The target is a plasmid stabilization system protein from Campylobacterales.

Target sequence: MIIKYSDRFEGEFFEVYTFIALDSIDMALKFKNELKKSIENISSMPYKNRKSTKINDDNIRELIFKTYVVPYKIEQNEIWILGIFNQNLWEL

Starting minibinder sequence: QSDRKERSMEALLRSFPREFDQAKDERELLQTFRAAVRQLRSRLRDKGDDPPVFEAFYSIVRRYVREISGPEFVPSSEYRAALAAR

Structure prediction before any mutation:
């Protein structure tokens, strides 16, 4: 299965990435590397992560990474990464 | 007076692409980004509100981060290996 990134994810990741970089460039680079590895590992067991609490669709799952939620959609040959949100902002 | 400050800010925004072009890797890009934010904050200290200047700036930075990291969320080592194979 091939992992694809939505424009929404790229924009939301960029905001988190640069926010961390203002405090520590090393931590921003580490955050990016660890997040990429976690996302790439989704393809080994795509249905392992929890179902979305917002959308009633068994093919939409949520990866929890540190304090962030990374929703993704499982399609036949592709996994689409839909965004990245802070978990506290997710509830509103 | 506001015209001079506005023109000075536009000149500052136009200078950032040259500075970002000089970054050799993502670490240097982030270092340049952080220094640029400090310059913008210093220029905007007396305004109070978040002006659209930061939105224009982040649009510029996003382009350069994408160019160095690759257009897709690919690990940096794979991207560098692809460039070296060219």
């Amino acid at each position: 299965m091939i992992i694809k990134y939505s424009d929404r994810f790229e924009g939301e990741f960029f905001e988190v990435y640069t926010f961390i970089a203002l405090d520590s460039i090393d931590m921003a680079l580490k955050f990016k590397n660890e997040l990429k590895k976690s996302i790439e590992n989704i393809s080994s067991m795509p249905y392992k992560n929890r179902k979305s609490t917002k959308i009633n669709d068994d093919n939409i799952r949520e990866l929890i990474f540190k304090t962030y939620v990374v929703p993704y959609k499982i399609e036949q040959n592709e996994i689409w990464i839909l965004g990245i949100f802070n978990q506290n902002l997710w509830e509103l | 007076q506001s015209d001079r400050k506005e023109r000075s800010m536009e000149a500052l925004l136009r200078s950032f692409p040259r500075e970002f072009d000089q970054a050799k890797d993502e670490r240097e890009l982030l270092q340049t980004f952080r220094a640029a934010v400090r310059q913008l904050r210093s220029r905007l200290r007396d305004k109070g509100d978040d002006p659209p200047v930061f939105e224009a700036f982040y649009s510029i930075v996003r382009r350069y981060v994408r160019e160095i990291s690759g257009p897709e969320f690919v690990p940096s080592s794979e991207y560098r290996a692809a460039l070296a194979a060219r």

All structures and binding effects described here are computed predictions, not measurements.

## Step 1: Positions 30 and 73

Carrying L30Q and F73Y, the binder is predicted to be greatly impaired in binding relative to the starting design. Its L30, in helix 2, originally lies against target Y17, A21, I25 and L29, while its loop residue F73 nestles among Y5, F9, F13 and others. Both mutations add polar groups to largely nonpolar contacts, which may explain why the variant cannot be reliably placed.

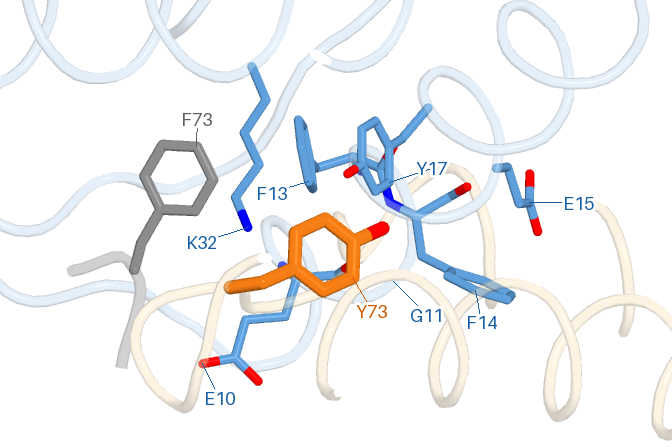
F73Y overlaid on the earlier pose, with the old side chain gray, the new one orange and target residues, including F13, F14 and Y17, blue. Here and below, any dashes link polar atoms that lie close in one sampled model; the discussion ignores those that don't recur across predictions.

## Step 2: Positions 33 and 34

Probably, F33L and R34S leave the binder holding the target less tightly. In the running best, F33 covers target T18 and L22, and R34 lies along L22 and I25. The variant's pose is uncertain, but shortening both helix 2 side chains plausibly uncovers L22.

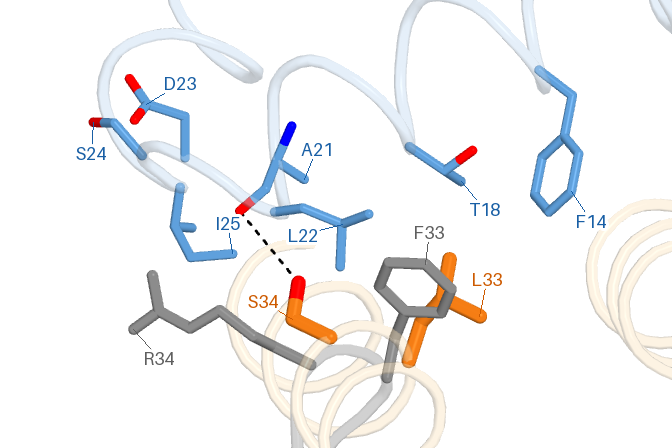
F33L and R34S near target T18, L22 and I25.

## Step 3: Positions 30 and 61

For the L30I and V61M variant, the predicted result is a large loss of binding. Isoleucine keeps position 30 nonpolar but branches closer to the backbone, and methionine lengthens the helix 3 side chain that meets target F14. No dependable pose emerges, suggesting that shape matters as well as hydrophobicity.

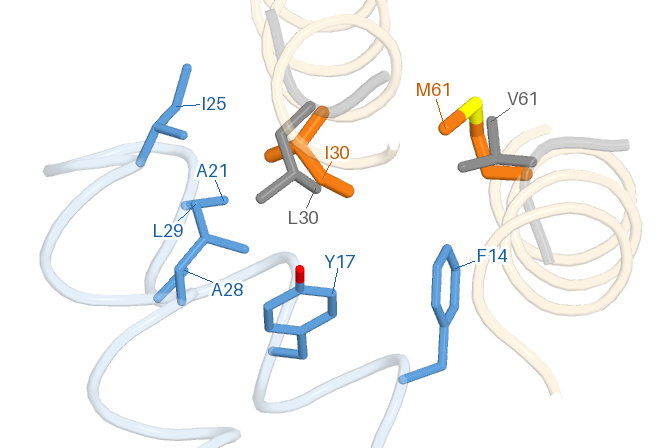
L30I and V61M with target F14, Y17, I25 and L29.

## Step 4: Positions 26 and 30

Were the binder to take on E26H and L30I, the expected result would be much weaker binding. Its E26, in helix 2, hydrogen-bonds to target Y17 and forms a salt bridge with K32. Histidine lacks the negative charge for that bridge, but with L30I also present and the pose unresolved, the cause remains open.

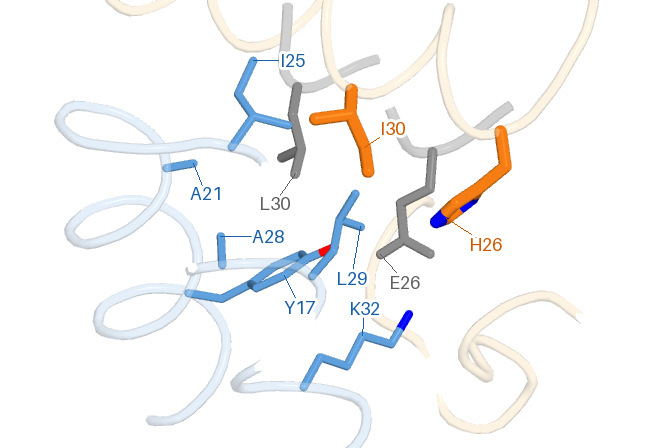
E26H and L30I overlaid on the earlier pose, near target Y17, L29 and K32.

## Step 5: Positions 69 and 84

The binder bearing S69L and A84R is predicted to engage the target more tightly than the running best does. In helix 3, S69 hydrogen-bonds to target K32, whereas L69 rests against F14. Binder E26 also loses its close packing with K32 but keeps the salt bridge. Position 84, in helix 4, makes no lasting contact either way, so leucine covering an aromatic ring is the likelier explanation, though it is not tested alone. Both mutations are carried forward.

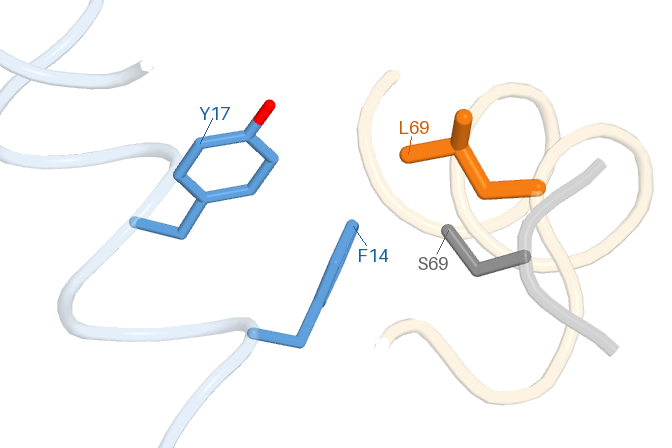
S69L near target F14 and Y17, with the old binder overlaid on the new pose.

## Step 6: Positions 34 and 66

R34K and R66L, applied to this binder, yield a looser binder in the prediction. K34 keeps the arginine's contacts with target L22 and I25. In helix 3, R66 only grazes target E10 at this stage, and L66 sits against it. Replacing a positive charge with a nonpolar group beside that acid may be the cost.

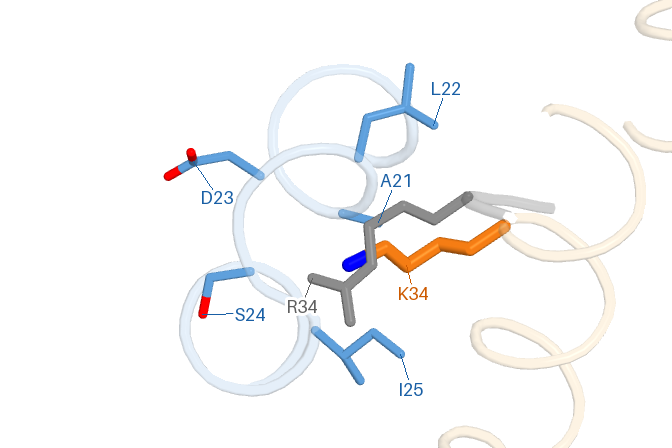
R34K beside target L22, D23 and I25.

## Step 7: Positions 26 and 34

Carrying E26V and R34Y, the binder is severely impaired in predicted binding. Valine cannot reproduce the glutamate's bonds to target Y17 and K32, and tyrosine puts a rigid ring where a flexible chain follows L22 and I25. Either could account for the lack of a credible pose.

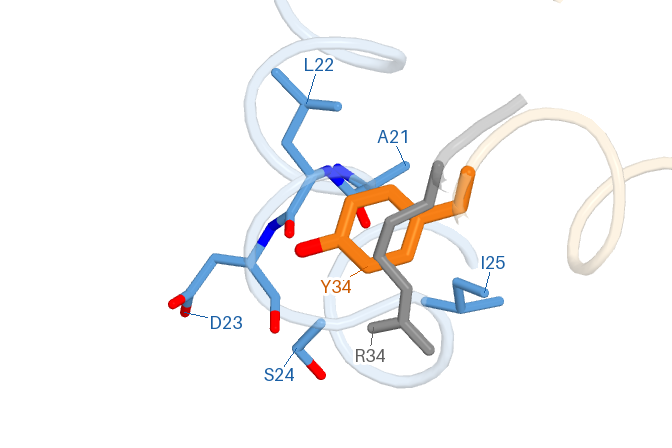
R34Y overlaid on the earlier pose, near target L22 and I25.

## Step 8: Positions 26 and 62

Probably, E26M and R62H leave the binder attached far less tightly. Binder R62, in helix 3, has no persistent target contact in the running best. Suspicion therefore falls on methionine's inability to replace the carboxylate facing target Y17 and K32, although the variant's pose is too uncertain to confirm this.

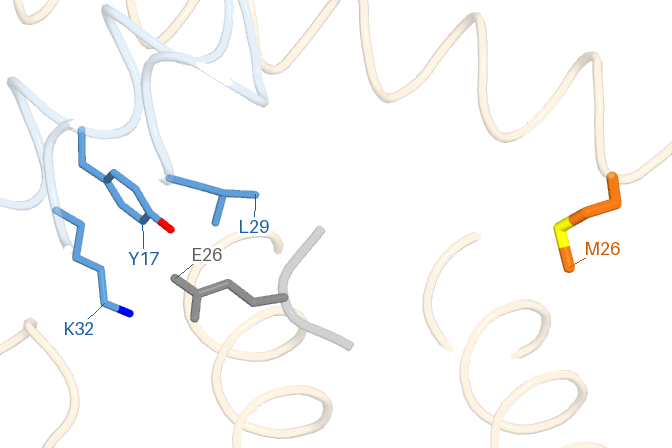
E26M overlaid on the earlier pose, with target Y17, L29 and K32.

## Step 9: Positions 33 and 62

For F33M with R62Y, the computed result is a large loss of binding relative to the running best. Methionine removes the flat ring over target T18 and L22, while tyrosine adds a ring at a position with no stable contact. With no trustworthy pose, lost packing and new crowding are both possible.

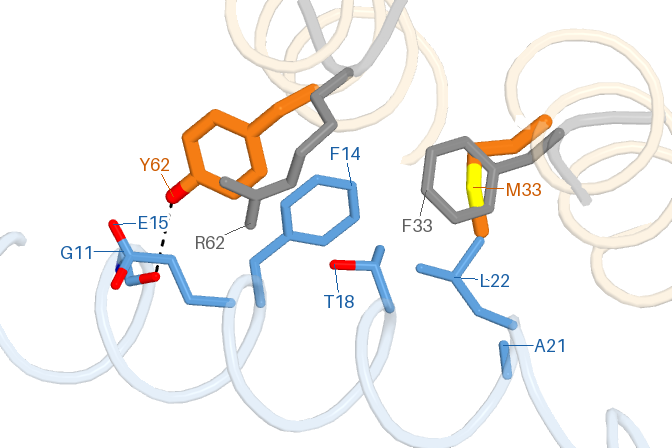
F33M and R62Y near target F14, T18 and L22.

## Step 10: Positions 26 and 69

Were the binder to take on E26P and L69E, a steep drop in binding would be expected. Proline removes the bonds to target Y17 and K32 and may distort helix 2. Glutamate brings a charge to the place where leucine covers target F14. The variant finds no convincing placement.

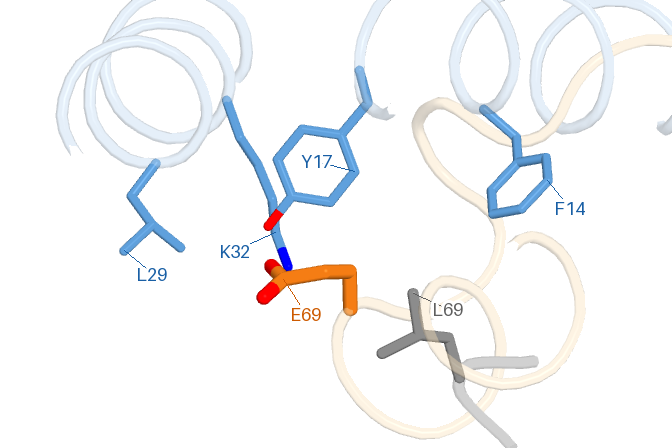
L69E overlaid on the earlier pose, near target F14, Y17 and K32.

## Step 11: Positions 38 and 86

The binder bearing R38M and R86M is predicted to engage the target about as tightly as the running best does. R38, in helix 2, merely brushes target L22, and neither methionine makes a lasting contact. Binder R34 gains a hydrogen bond to the L22 backbone but leaves I25, and the backbone of binder E72 bonds to target K36. The mutated positions appear peripheral, and neither change is kept.

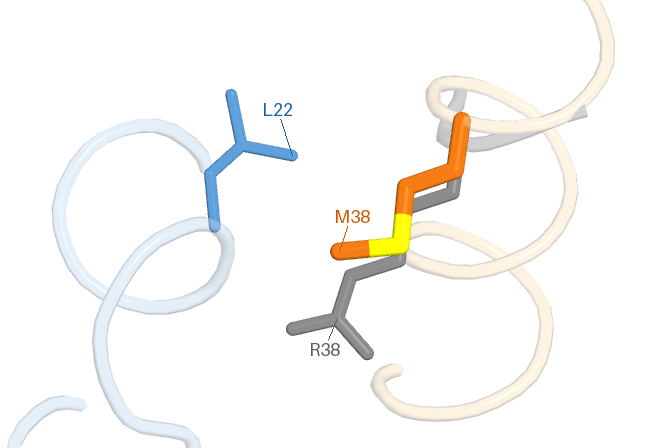
R38M beside target L22.

## Step 12: Positions 58 and 62

Y58H and R62P, applied to this binder, yield a far looser complex in the prediction, with no well-defined pose. Neither original residue holds a steady target contact in the running best, so lost contacts do not explain this. Proline may disrupt helix 3, which presents V61 and L69 to target F14.

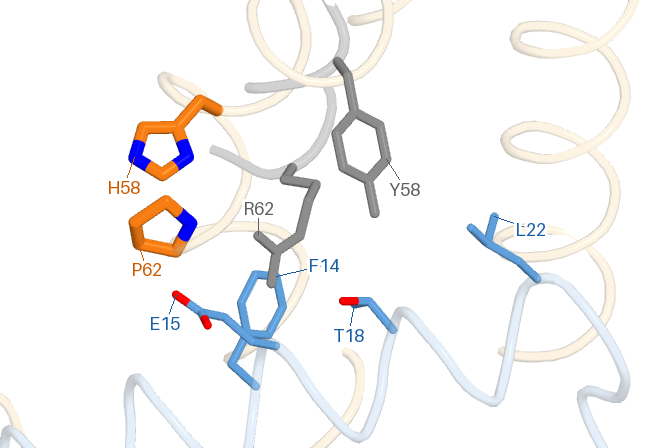
Y58H and R62P overlaid on the earlier pose, near target F14, E15 and T18.

## Step 13: Positions 34 and 71

Carrying R34K and P71G, the binder is greatly improved in predicted binding. K34 retains the contacts with target L22 and I25 and adds hydrogen bonds to the backbone of L22 and D23. Loop position 71 stays off the target, but nearby binder L69 now reaches Y17, and binder E72 lies against K32 while moving its salt bridge from K32 to K36.

Glycine may let the loop settle more closely. Since R34K also appears in the loss at step 6, without those backbone bonds, the gain is best assigned to the pair. Both mutations are carried forward.

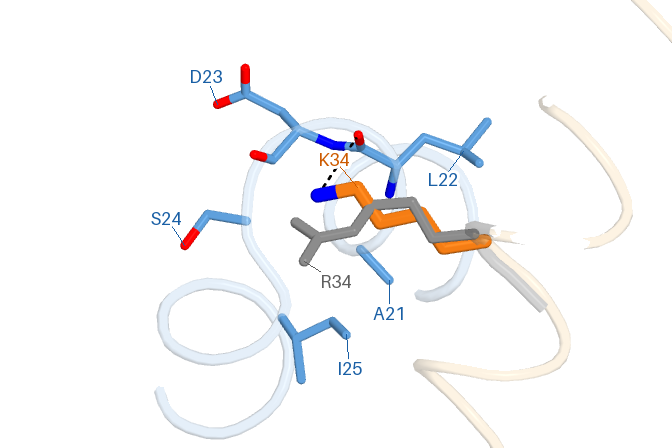
R34K with target L22, D23 and I25.

## Step 14: Positions 66 and 79

Probably, R66L and Y79L leave the binder gripping the target much less tightly. In the running best, R66 forms a salt bridge with target E10. Leucine touches E10 and F14 but cannot pair charges, and L79, in helix 4, just skims target D7. The pose shifts: despite some new contacts, binder V65 leaves E10, I68 leaves F14, and the L69 backbone loses a hydrogen bond to K32. As in step 6, the loss fits a preference for positive charge near E10.

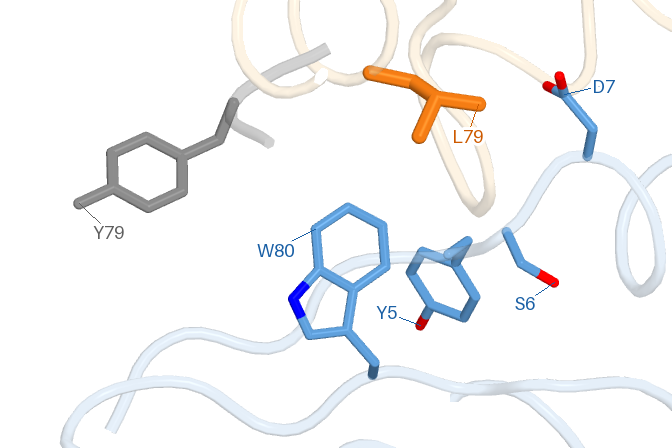
Y79L near target Y5, D7 and W80, with the old binder overlaid on the new pose.

## Step 15: Positions 13 and 81

For the L13R and A81K variant, the modelled result is a large loss of binding. Neither position, in helices 1 and 4 respectively, steadily contacts the target before or after. Yet the pose moves, separating binder I68 from target F14 and binder L69 from Y17 and K32. The new charges may act indirectly by disturbing the binder's fold.

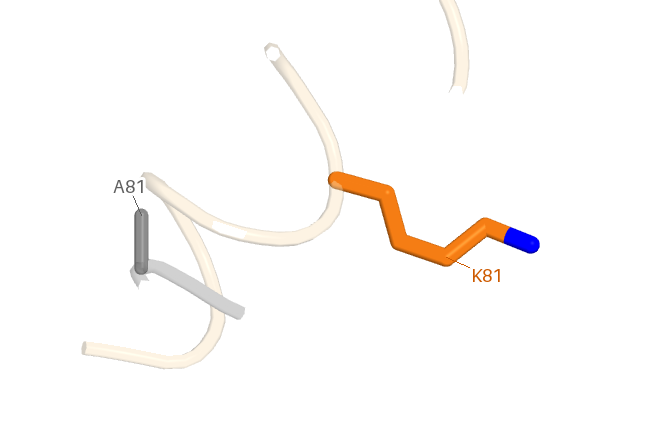
A81K, with the old binder overlaid on the new pose and no target residue close enough to draw.

## Step 16: Positions 31 and 79

Were the binder to take on Q31E and Y79L, the predicted result would be weaker binding. Position 31, in helix 2, touches target I25 with either side chain, and position 79 makes no lasting contact, but binder P75 loses touch with target S6. These contacts explain little. Glutamate might be repelled by target D23 and D26, or Y79 might support the preceding loop.

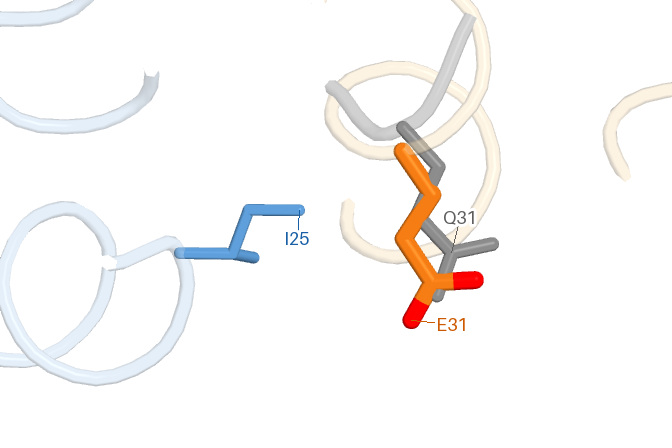
Q31E beside target I25.

## What the predictions favor

The best design comes from step 13 and carries R34K, S69L, P71G and A84R. It is predicted to bind far better than the starting design, with a confidently modelled interface.

Final sequence: QSDRKERSMEALLRSFPREFDQAKDERELLQTFKAAVRQLRSRLRDKGDDPPVFEAFYSIVRRYVREILGGEFVPSSEYRAALRAR

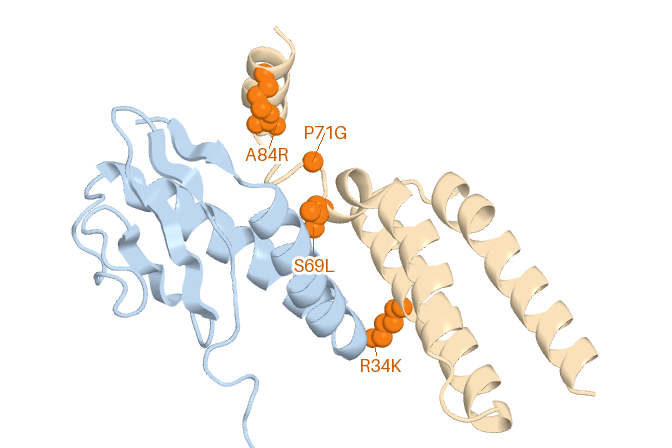
The final complex, with the target pale blue, the binder pale orange and the side chains that differ from the start as orange spheres.

The predictions favor well-fitted nonpolar side chains along the target's helical surface. Binder L30 meets target Y17, I25 and L29, while F33 and V37 cover L22. Binder V61, V65, I68 and L69 gather around target F14, and F73 lies among Y5, F9 and F13. In the same loop, binder S76 forms a backbone hydrogen bond with target Y5.

Around this core, the favored binder places acids at 26, for target Y17 and K32, and at 72, for K36. It has arginines at 27 and 66 for target D26 and E10, and lysine at 34, reaching the backbone of L22 and D23, together with glycine at 71.

Because every step pairs two mutations, individual preferences remain inferences. The predictions argue against removing the acid at 26, replacing L30 or F33 even with other nonpolar residues, charging position 69, putting leucine at 66 or 79, or introducing proline into the binding helices. Even positions that never touch the target call for care, since changing them can shift the modelled pose.